# Recognition of an Acidobacteriota carrier domain by a nanobody

A protein surface that mixes hydrocarbon with charge sets a binder two tasks. It must cover nonpolar side chains closely enough to displace water, and it must leave charged groups either solvated or paired. The target here, a carrier domain-containing protein from Acidobacteriota, poses this problem with helices and loops rich in leucine, isoleucine and acidic residues.

Target sequence: MNDAFILAGIRDVARKHVGWEGPIEPDMRLVEDLSLDSIKLLTLAIEVENRFQICLDPERDHELITVRDLVAAISHQISDTQKPEEENSHRDTEDTE

Starting nanobody: QVQLVESGGGLVQAGGSLRLSCAASGRTFSRSTMGWFRQAPGKEREIVGAILEVFKVEYYADSVRGRVTISRDYAQNTVYLQMNSLKPEDTAVYYCAARGFKDDSGKRIGLGEVYWGQGTQVTVSS

The predicted pose of the binder on its target:
Amino acid sequence: MNDAFILAGIRDVARKHVGWEGPIEPDMRLVEDLSLDSIKLLTLAIEVENRFQICLDPERDHELITVRDLVAAISHQISDTQKPEEENSHRDTEDTE
Amino acid sequence: QVQLVESGGGLVQAGGSLRLSCAASGRTFSRSTMGWFRQAPGKEREIVGAILEVFKVEYYADSVRGRVTISRDYAQNTVYLQMNSLKPEDTAVYYCAARGFKDDSGKRIGLGEVYWGQGTQVTVSS
Repeated sequence: MNDAFILAGIRDVARKHVGWEGPIEPDMRLVEDLSLDSIKLLTLAIEVENRFQICLDPERDHELITVRDLVAAISHQISDTQKPEEENSHRDTEDTE
Repeated sequence: QVQLVESGGGLVQAGGSLRLSCAASGRTFSRSTMGWFRQAPGKEREIVGAILEVFKVEYYADSVRGRVTISRDYAQNTVYLQMNSLKPEDTAVYYCAARGFKDDSGKRIGLGEVYWGQGTQVTVSS
């Protein structure tokens, strides 16, 4: 449900806000296969954040190359916002201040 | 309670350079979606450039292509806009904008909102 649901949302955003009418499959590359230039990538990022009510986090997921990478990044942020408790006492993210 | 503060604006002659700064205060700042915008009197606000960390991509509008560079100082929670070869048509109020902030526990706040600074005036004389 969650990955298929996320992929459907990405397809909707791409059609409505980026103007991509072609297929979108997990193995496709965002730049090379979907022909996303910098402004279209910016638009895609903003609109998926709005669609799923998340914020993509480069400390968690970076160098998103494929649709599958984007699905995973969205899934991580959905899961993180729903976690009731967190085990972060010894993460290497303590120096982000 | 996040505040963005731009600085570095001023009066400069055509052909000159300026570096604008945007500092975030208040809470831990995520810069995954950061942009610089400008608005000349009587015109619509337009994007100047943006950084997309998750894609490792920088975007610059055609009107400033080759003349501006966005950079970051993660330790200072600051984003810069270096502007070179300035032209009178670059005269505008320049704003930084951001979204996707984190609180002290690492939870994202301000989802769906774009936070804007108050702006800094750049005036390029001919």

All structures and binding effects described here are computed, not measured. Residues are numbered sequentially along each chain, without an antibody numbering scheme. Each round edits the working design, the best so far, and is judged against it. The nanobody's three binding loops are called CDR1, CDR2 and CDR3.

## Round 1: F55W

Against the target, the F55W variant is predicted to perform worse than the working design. The binder's Phe55, in CDR2, lies among target Leu30, Leu41, Ala45 and Leu64. Tryptophan yields no reliable model of the complex, which suggests that its larger ring fits this nonpolar pocket poorly. Phe55 stays.

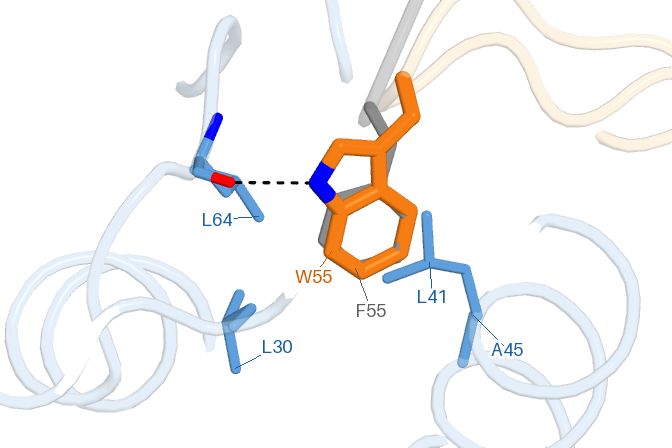
F55W beside target Leu30, Leu41, Ala45 and Leu64, with the old side chain gray, the new one orange and target residues blue, as in all close-ups. Dashes in these pictures mark polar contacts in a single prediction; only those that persist from model to model count as bonds in the text.

## Round 2: Y59L

The Y59L variant's predicted affinity is maintained. Like the tyrosine, leucine at this CDR2 position rests against target Ser38 and Ile39, and it also reaches Leu42. Elsewhere, binder Leu111 gains a contact with target Gln53, while Lys102 loses its salt bridge to target Asp57. The aromatic ring appears dispensable, but the edit is not kept.

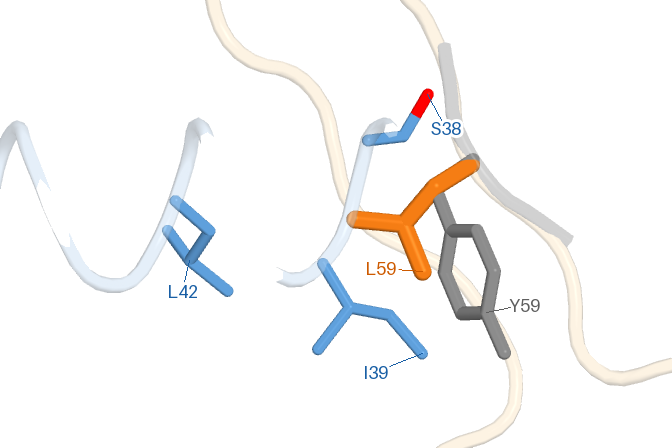
Y59L with target Ser38, Ile39 and Leu42, the old binder laid onto the new pose.

## Round 3: R108H

When introduced into this binder, R108H has no appreciable effect on modelled binding. Arg108 in CDR3 forms a salt bridge with target Asp57 and hydrogen bonds to the backbone of Cys55 and Leu56. Histidine trades these for a hydrogen bond to target Gln77. The arginine's network may be worth little once the cost of shedding water is paid. Arg108 remains.

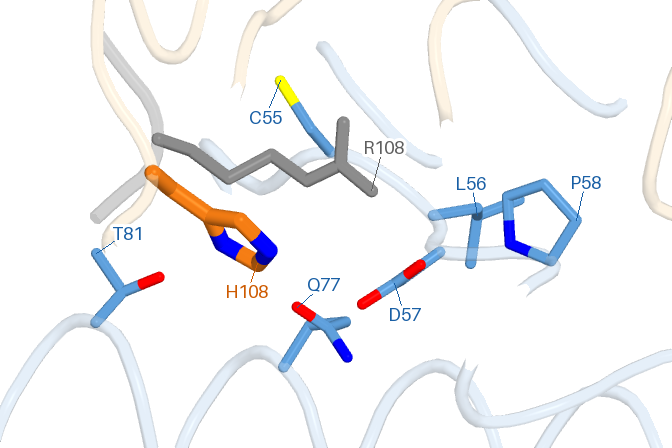
R108H with target Cys55, Leu56, Asp57 and Gln77.

## Round 4: T33V/L111T

The T33V/L111T variant is predicted to perform on par with the working design. In CDR1, valine firms up threonine's marginal contact with target Leu42. In CDR3, threonine gives up leucine's contacts with target Ile54 and Cys55. A gain may offset a loss, or both may be unimportant. Neither edit is carried forward.

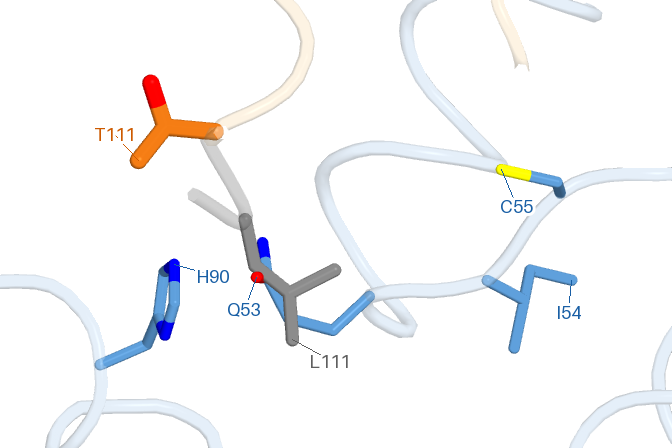
L111T with target Gln53, Ile54 and Cys55.

## Round 5: Y59R/R99N

The Y59R/R99N variant's computed affinity falls sharply, and it has no dependable placement on the target. Arg99 in CDR3 normally pairs with target Glu49 and hydrogen-bonds to Asn50, whereas asparagine is shorter and uncharged. Y59R meanwhile puts a charge where tyrosine covers target Ile39. Either could be responsible, and both are dropped.

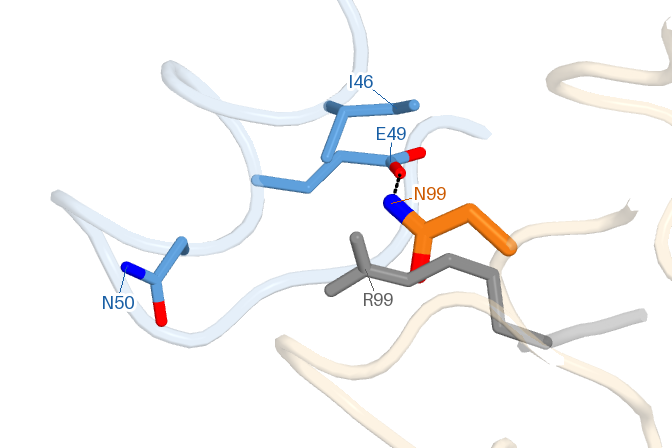
R99N with target Ile46, Glu49 and Asn50.

## Round 6: L52W/G100V

Introduced together, L52W/G100V severely impairs predicted binding and leaves the bound geometry uncertain. Leu52 in CDR2 sits against target Leu41 and Leu42, while Gly100 in CDR3 only grazes target Cys55. Both replacements add bulk, so crowding is plausible, though it cannot be assigned to either. The working design is unchanged.

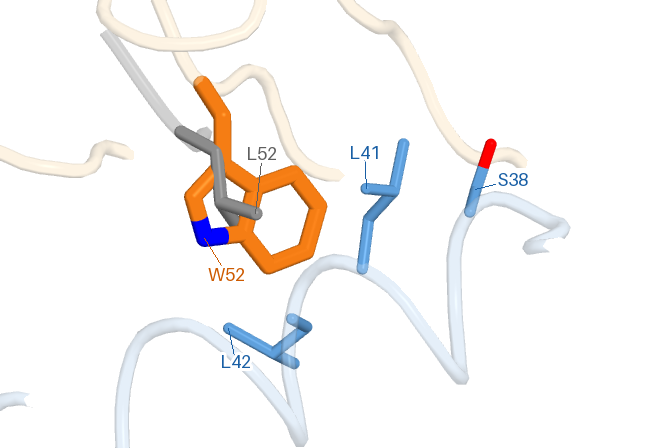
L52W with target Ser38, Leu41 and Leu42.

## Round 7: G112P

Against the target, the G112P variant is predicted to outperform the working design. Glycine at this CDR3 position scarcely meets target Asn50, but proline lies against Gln53. Binder Arg99 also gains contact with target Cys55, as Leu111 leaves target Ile54. Proline adds surface and restricts the backbone, which may lower the cost of ordering the loop. The edit is adopted.

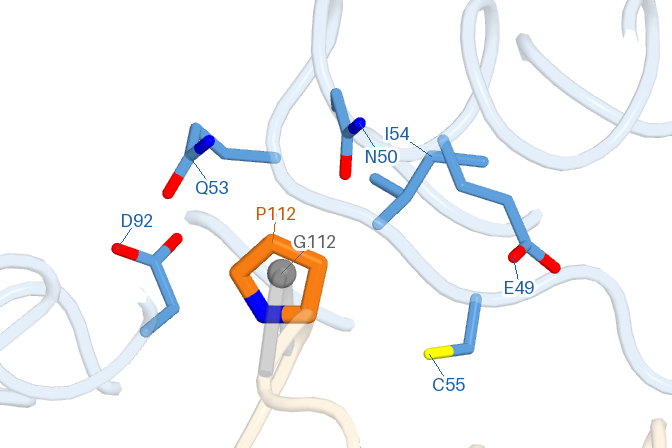
G112P with target Asn50, Gln53, Ile54 and Cys55, the old binder laid onto the new pose.

## Round 8: S30R/V57T/L111P

The S30R/V57T/L111P variant's predicted affinity increases. Ser30 in CDR1 has no lasting contact, whereas arginine forms a salt bridge with target Glu59. Thr57 in CDR2 exchanges valine's contact with target Ser38 for a faint one with Leu41, and Pro111 leaves target Cys55 to Pro112. The new charge pair is an attractive explanation, but the binder also shifts and its Lys102 loses a bridge to the same glutamate. All three edits are kept, with credit unassigned.

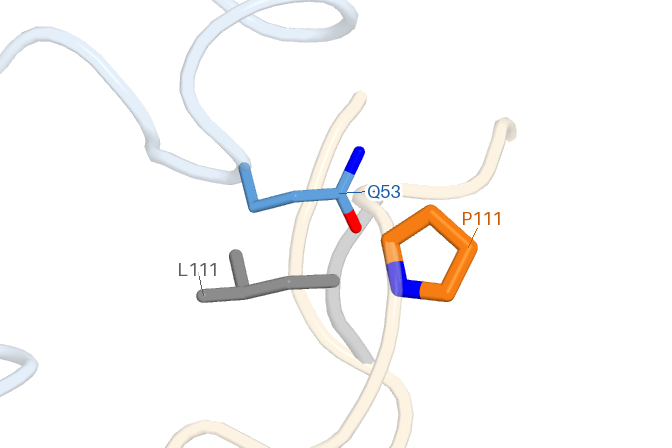
L111P with target Gln53, the old binder laid onto the new pose.

## Round 9: R30E/T33V/F55T/P112D

In this binder, R30E/T33V/F55T/P112D greatly weakens predicted binding, and no trustworthy complex emerges. Binder Glu30 would face target Glu59 with like charge, Thr55 offers the pocket far less hydrocarbon, and Asp112 replaces the proline lying against target Gln53 and Cys55. T33V was tolerated earlier alongside L111T, so the other three are likelier causes. None is kept.

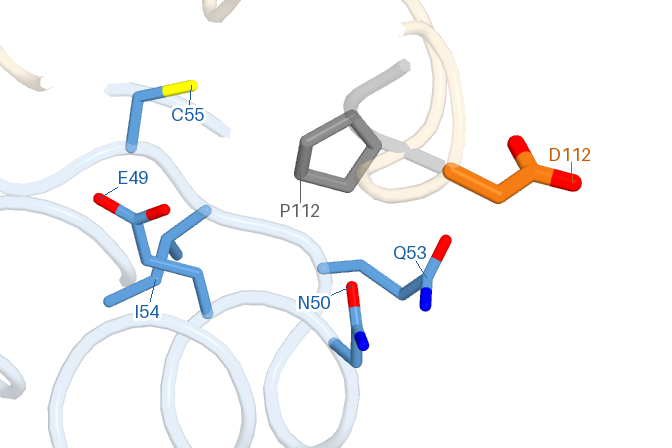
P112D with target Glu49, Gln53 and Cys55, the variant laid onto the earlier design's pose.

## Round 10: Y59M/G100P

The Y59M/G100P variant is predicted to perform far worse than the working design. Methionine preserves tyrosine's contacts with target Ser38 and Ile39, and proline loses only a slight touch on target Cys55. The binder shifts and even gains interactions, including a salt bridge from Lys102 to target Glu59. The contacts do not explain the decline, although proline could strain the CDR3 backbone. Both edits are discarded.

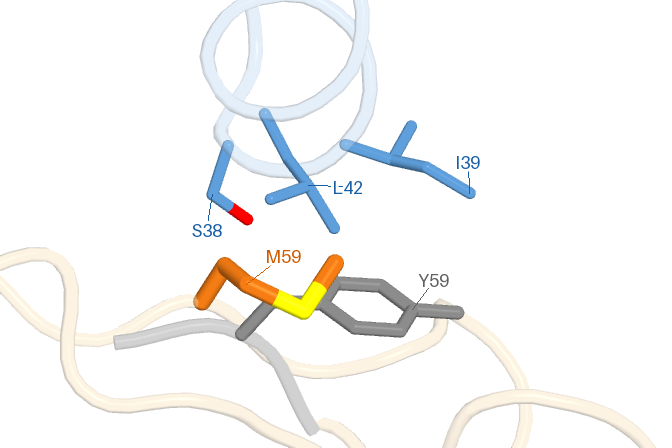
Y59M with target Ser38, Ile39 and Leu42.

## Round 11: P111A

The P111A variant's modelled affinity is essentially unchanged. Proline and alanine both just brush target Gln53, although the binder's position moves. The proline ring therefore seems unnecessary here, and is unlikely to account alone for the gain in round 8. Pro111 stays.

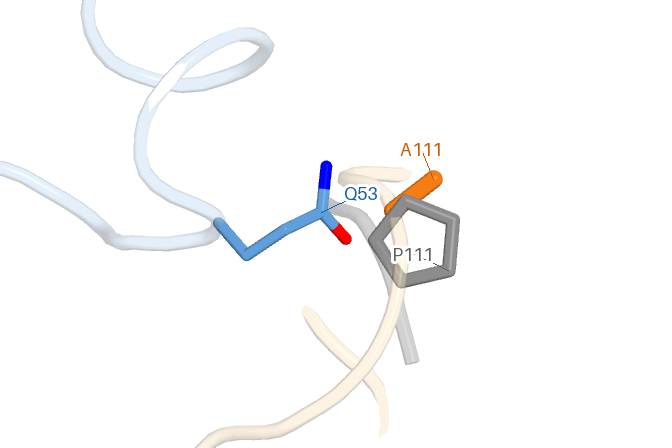
P111A beside target Gln53.

## Round 12: T33I

When introduced into this binder, T33I improves predicted binding. Threonine only skims target Leu42 and Glu49, whereas isoleucine settles against Ala45, which also borders the pocket for binder Phe55. Replacing a hydroxyl with an ethyl group probably extends the nonpolar seal along this helix. Ile33 joins the working design.

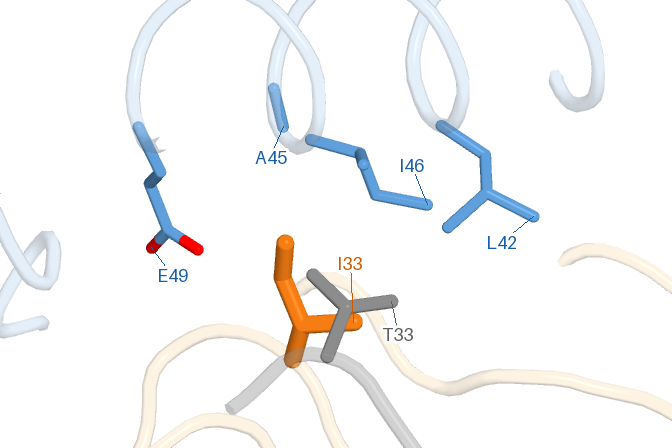
T33I with target Leu42, Ala45, Ile46 and Glu49.

## Round 13: F55L

Against the target, the F55L variant is predicted to fall far short of the working design. Leucine keeps contact with target Leu41 and Leu64 but loses Leu30 and Ala45. Binder Leu52 now reaches target Ala45, apparently without making up the loss. Since tryptophan also fares worse, the pocket seems to select for size and shape as well as hydrophobicity. Phe55 is retained.

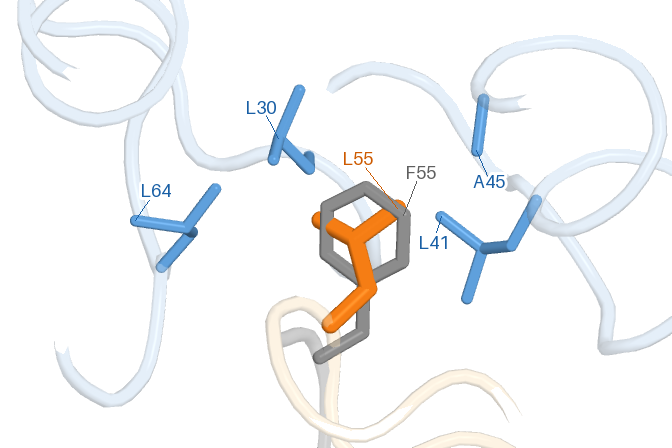
F55L with target Leu30, Leu41, Ala45 and Leu64.

## Round 14: L52I/K56R

The L52I/K56R variant's computed affinity rises. In CDR2, Ile52 keeps target Leu42 but releases Leu41, which binder Thr57 now covers. Lys56 at this stage merely lies against target Glu63, while arginine also forms a salt bridge with it. Closer fit and charge pairing may both contribute, and the two edits go forward together.

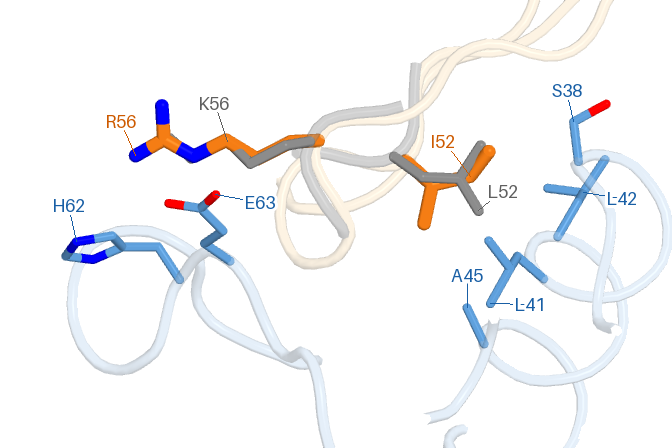
L52I and K56R with target Leu41, Leu42 and Glu63.

## Round 15: V54A/E58I/K107V/E113D

Introduced together, V54A/E58I/K107V/E113D strengthens predicted binding. Ala54 in CDR2 loses valine's contact with target Pro58 and the backbone hydrogen bond to Glu63, but still meets Leu56 and keeps the backbone bond to Leu64. Binder Ile58, Val107 and Asp113 touch the target lightly or not at all.

Elsewhere in CDR3, Phe101 gains contact with target Asp57, Arg108 replaces Lys102 as the partner of target Gln77, and Pro112 moves from target Gln53 to Cys55. The contacts give no clear cause for the gain. All four edits are adopted.

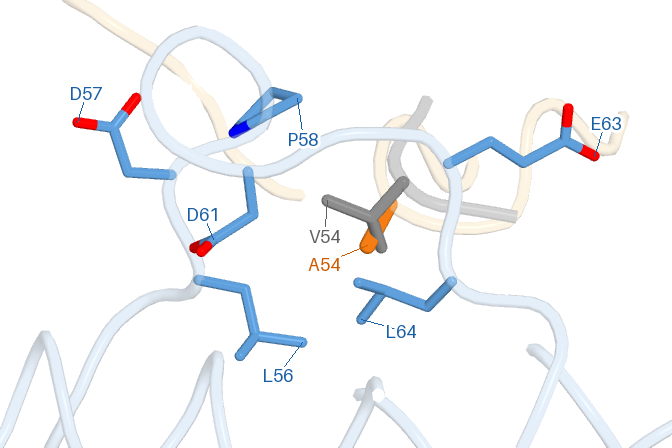
V54A with target Leu56, Pro58, Glu63 and Leu64.

## Round 16: I33R

The I33R variant is predicted to perform much worse than the working design, with no well-defined binding mode. Binder Ile33 by now covers target Ala45 and Ile46. Although target Glu49 is nearby, arginine would probably force a long, charged side chain into a compact nonpolar site. Ile33 stays.

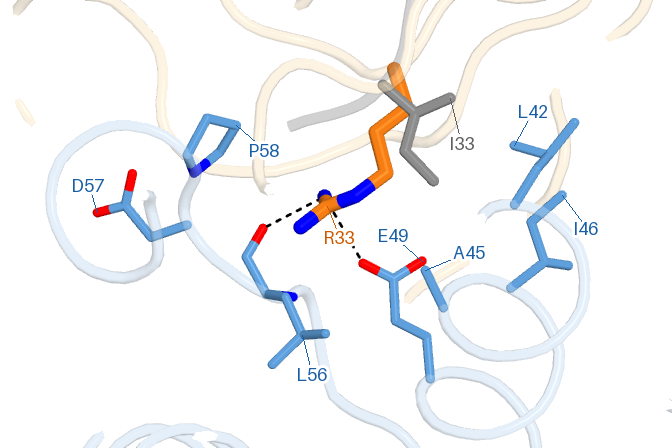
I33R with target Leu42, Ala45, Ile46 and Glu49.

## Round 17: G100D

The G100D variant's predicted affinity holds steady. Aspartate, like glycine, hardly reaches target Cys55. As the binder shifts, its Phe101 gains target Ile54, while Arg30 loses a salt bridge to target Asp57 and Ser32 loses a hydrogen bond to target Glu49. Position 100 can thus accept a side chain, so the losses in rounds 6 and 10 do not establish a need for glycine. The edit is not kept.

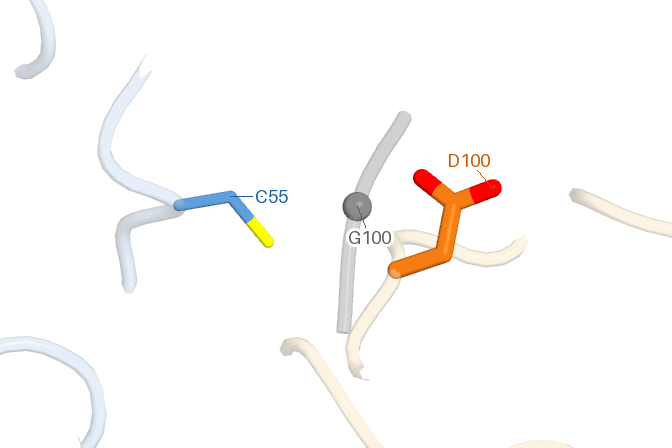
G100D beside target Cys55.

## Round 18: I33S/R56T/D113R

In this binder, I33S/R56T/D113R strongly impairs modelled binding and gives no credible bound structure. Serine removes the hydrocarbon covering target Ala45 and Ile46, threonine removes the positive charge beside target Glu63, and Arg113 reverses a charge near target Arg91. Each is a plausible liability, none is isolated, and all are dropped.

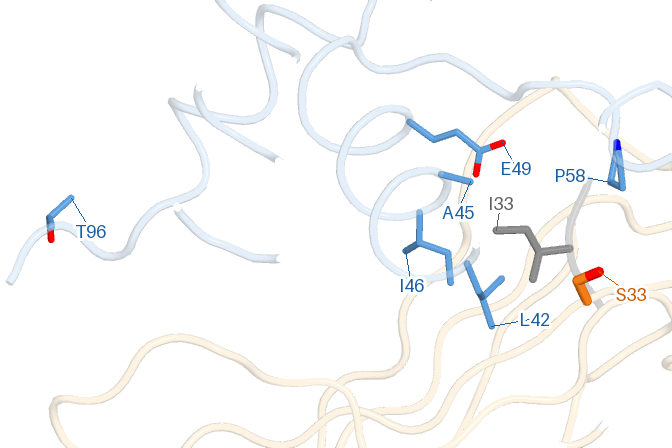
I33S with target Leu42, Ala45, Ile46 and Glu49.

## Round 19: F55N/R56V/V107R/P111Y

Against the target, the F55N/R56V/V107R/P111Y variant is predicted to do far worse than the working design, and its placement is unresolved. Asparagine offers a polar amide to the leucine-lined pocket, and valine cannot pair with target Glu63. Tyr111 adds bulk where proline meets target Arg91, while position 107 has no stable contact to lose. The single edits at position 55 make F55N a strong suspect, without proving it. None is kept.

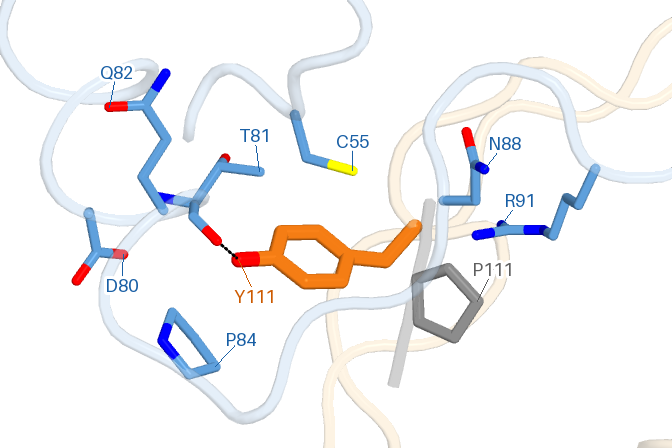
P111Y with target Cys55, Thr81 and Arg91.

## The resulting design

The best design overall comes from round 15 and carries S30R/T33I/L52I/V54A/K56R/V57T/E58I/K107V/L111P/G112P/E113D. It is predicted to bind far better than the starting nanobody, with a confidently modelled interface.

Final sequence: QVQLVESGGGLVQAGGSLRLSCAASGRTFRRSIMGWFRQAPGKEREIVGAIIEAFRTIYYADSVRGRVTISRDYAQNTVYLQMNSLKPEDTAVYYCAARGFKDDSGVRIGPPDVYWGQGTQVTVSS

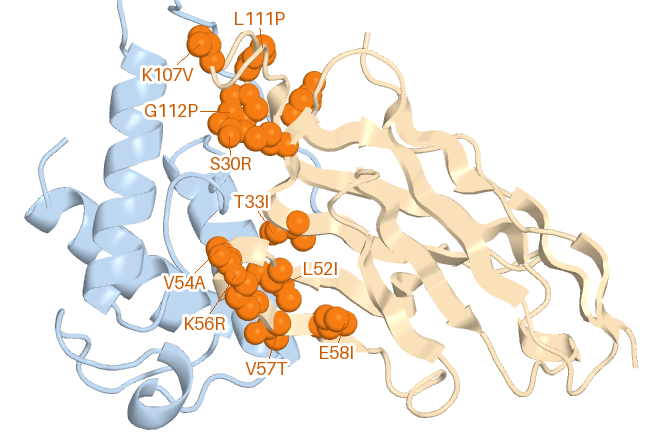
The final complex, with the target pale blue, the binder pale orange and side chains that differ from the start as orange spheres.

## What this target asks of a binder

The predictions favor a closely fitted nonpolar core. Its clearest requirement is phenylalanine at binder position 55, among target Leu30, Leu41, Ala45 and Leu64. Isoleucine at 33 extends the core over target Ala45 and Ile46, a medium aliphatic residue at 52 covers target Leu42, and tyrosine or leucine serves at 59. A small residue at 54 suffices to keep the backbone hydrogen bond to target Leu64.

Around this core, the models favor proline at 112, against target Ile54 and Cys55. They also favor arginines facing target acids: Arg30 toward Asp57 and Glu59, Arg56 beside Glu63, and Arg99 toward Glu49. These three were changed only alongside other edits, so their individual worth is less certain. Binder positions 100, 108 and 111 each tolerate some substitution.

The predictions argue most directly against changing the size of the side chain at 55 or putting arginine at 33. With less certainty, they warn against tryptophan at 52, small polar residues in the core, and removing or reversing the positive charges at its rim.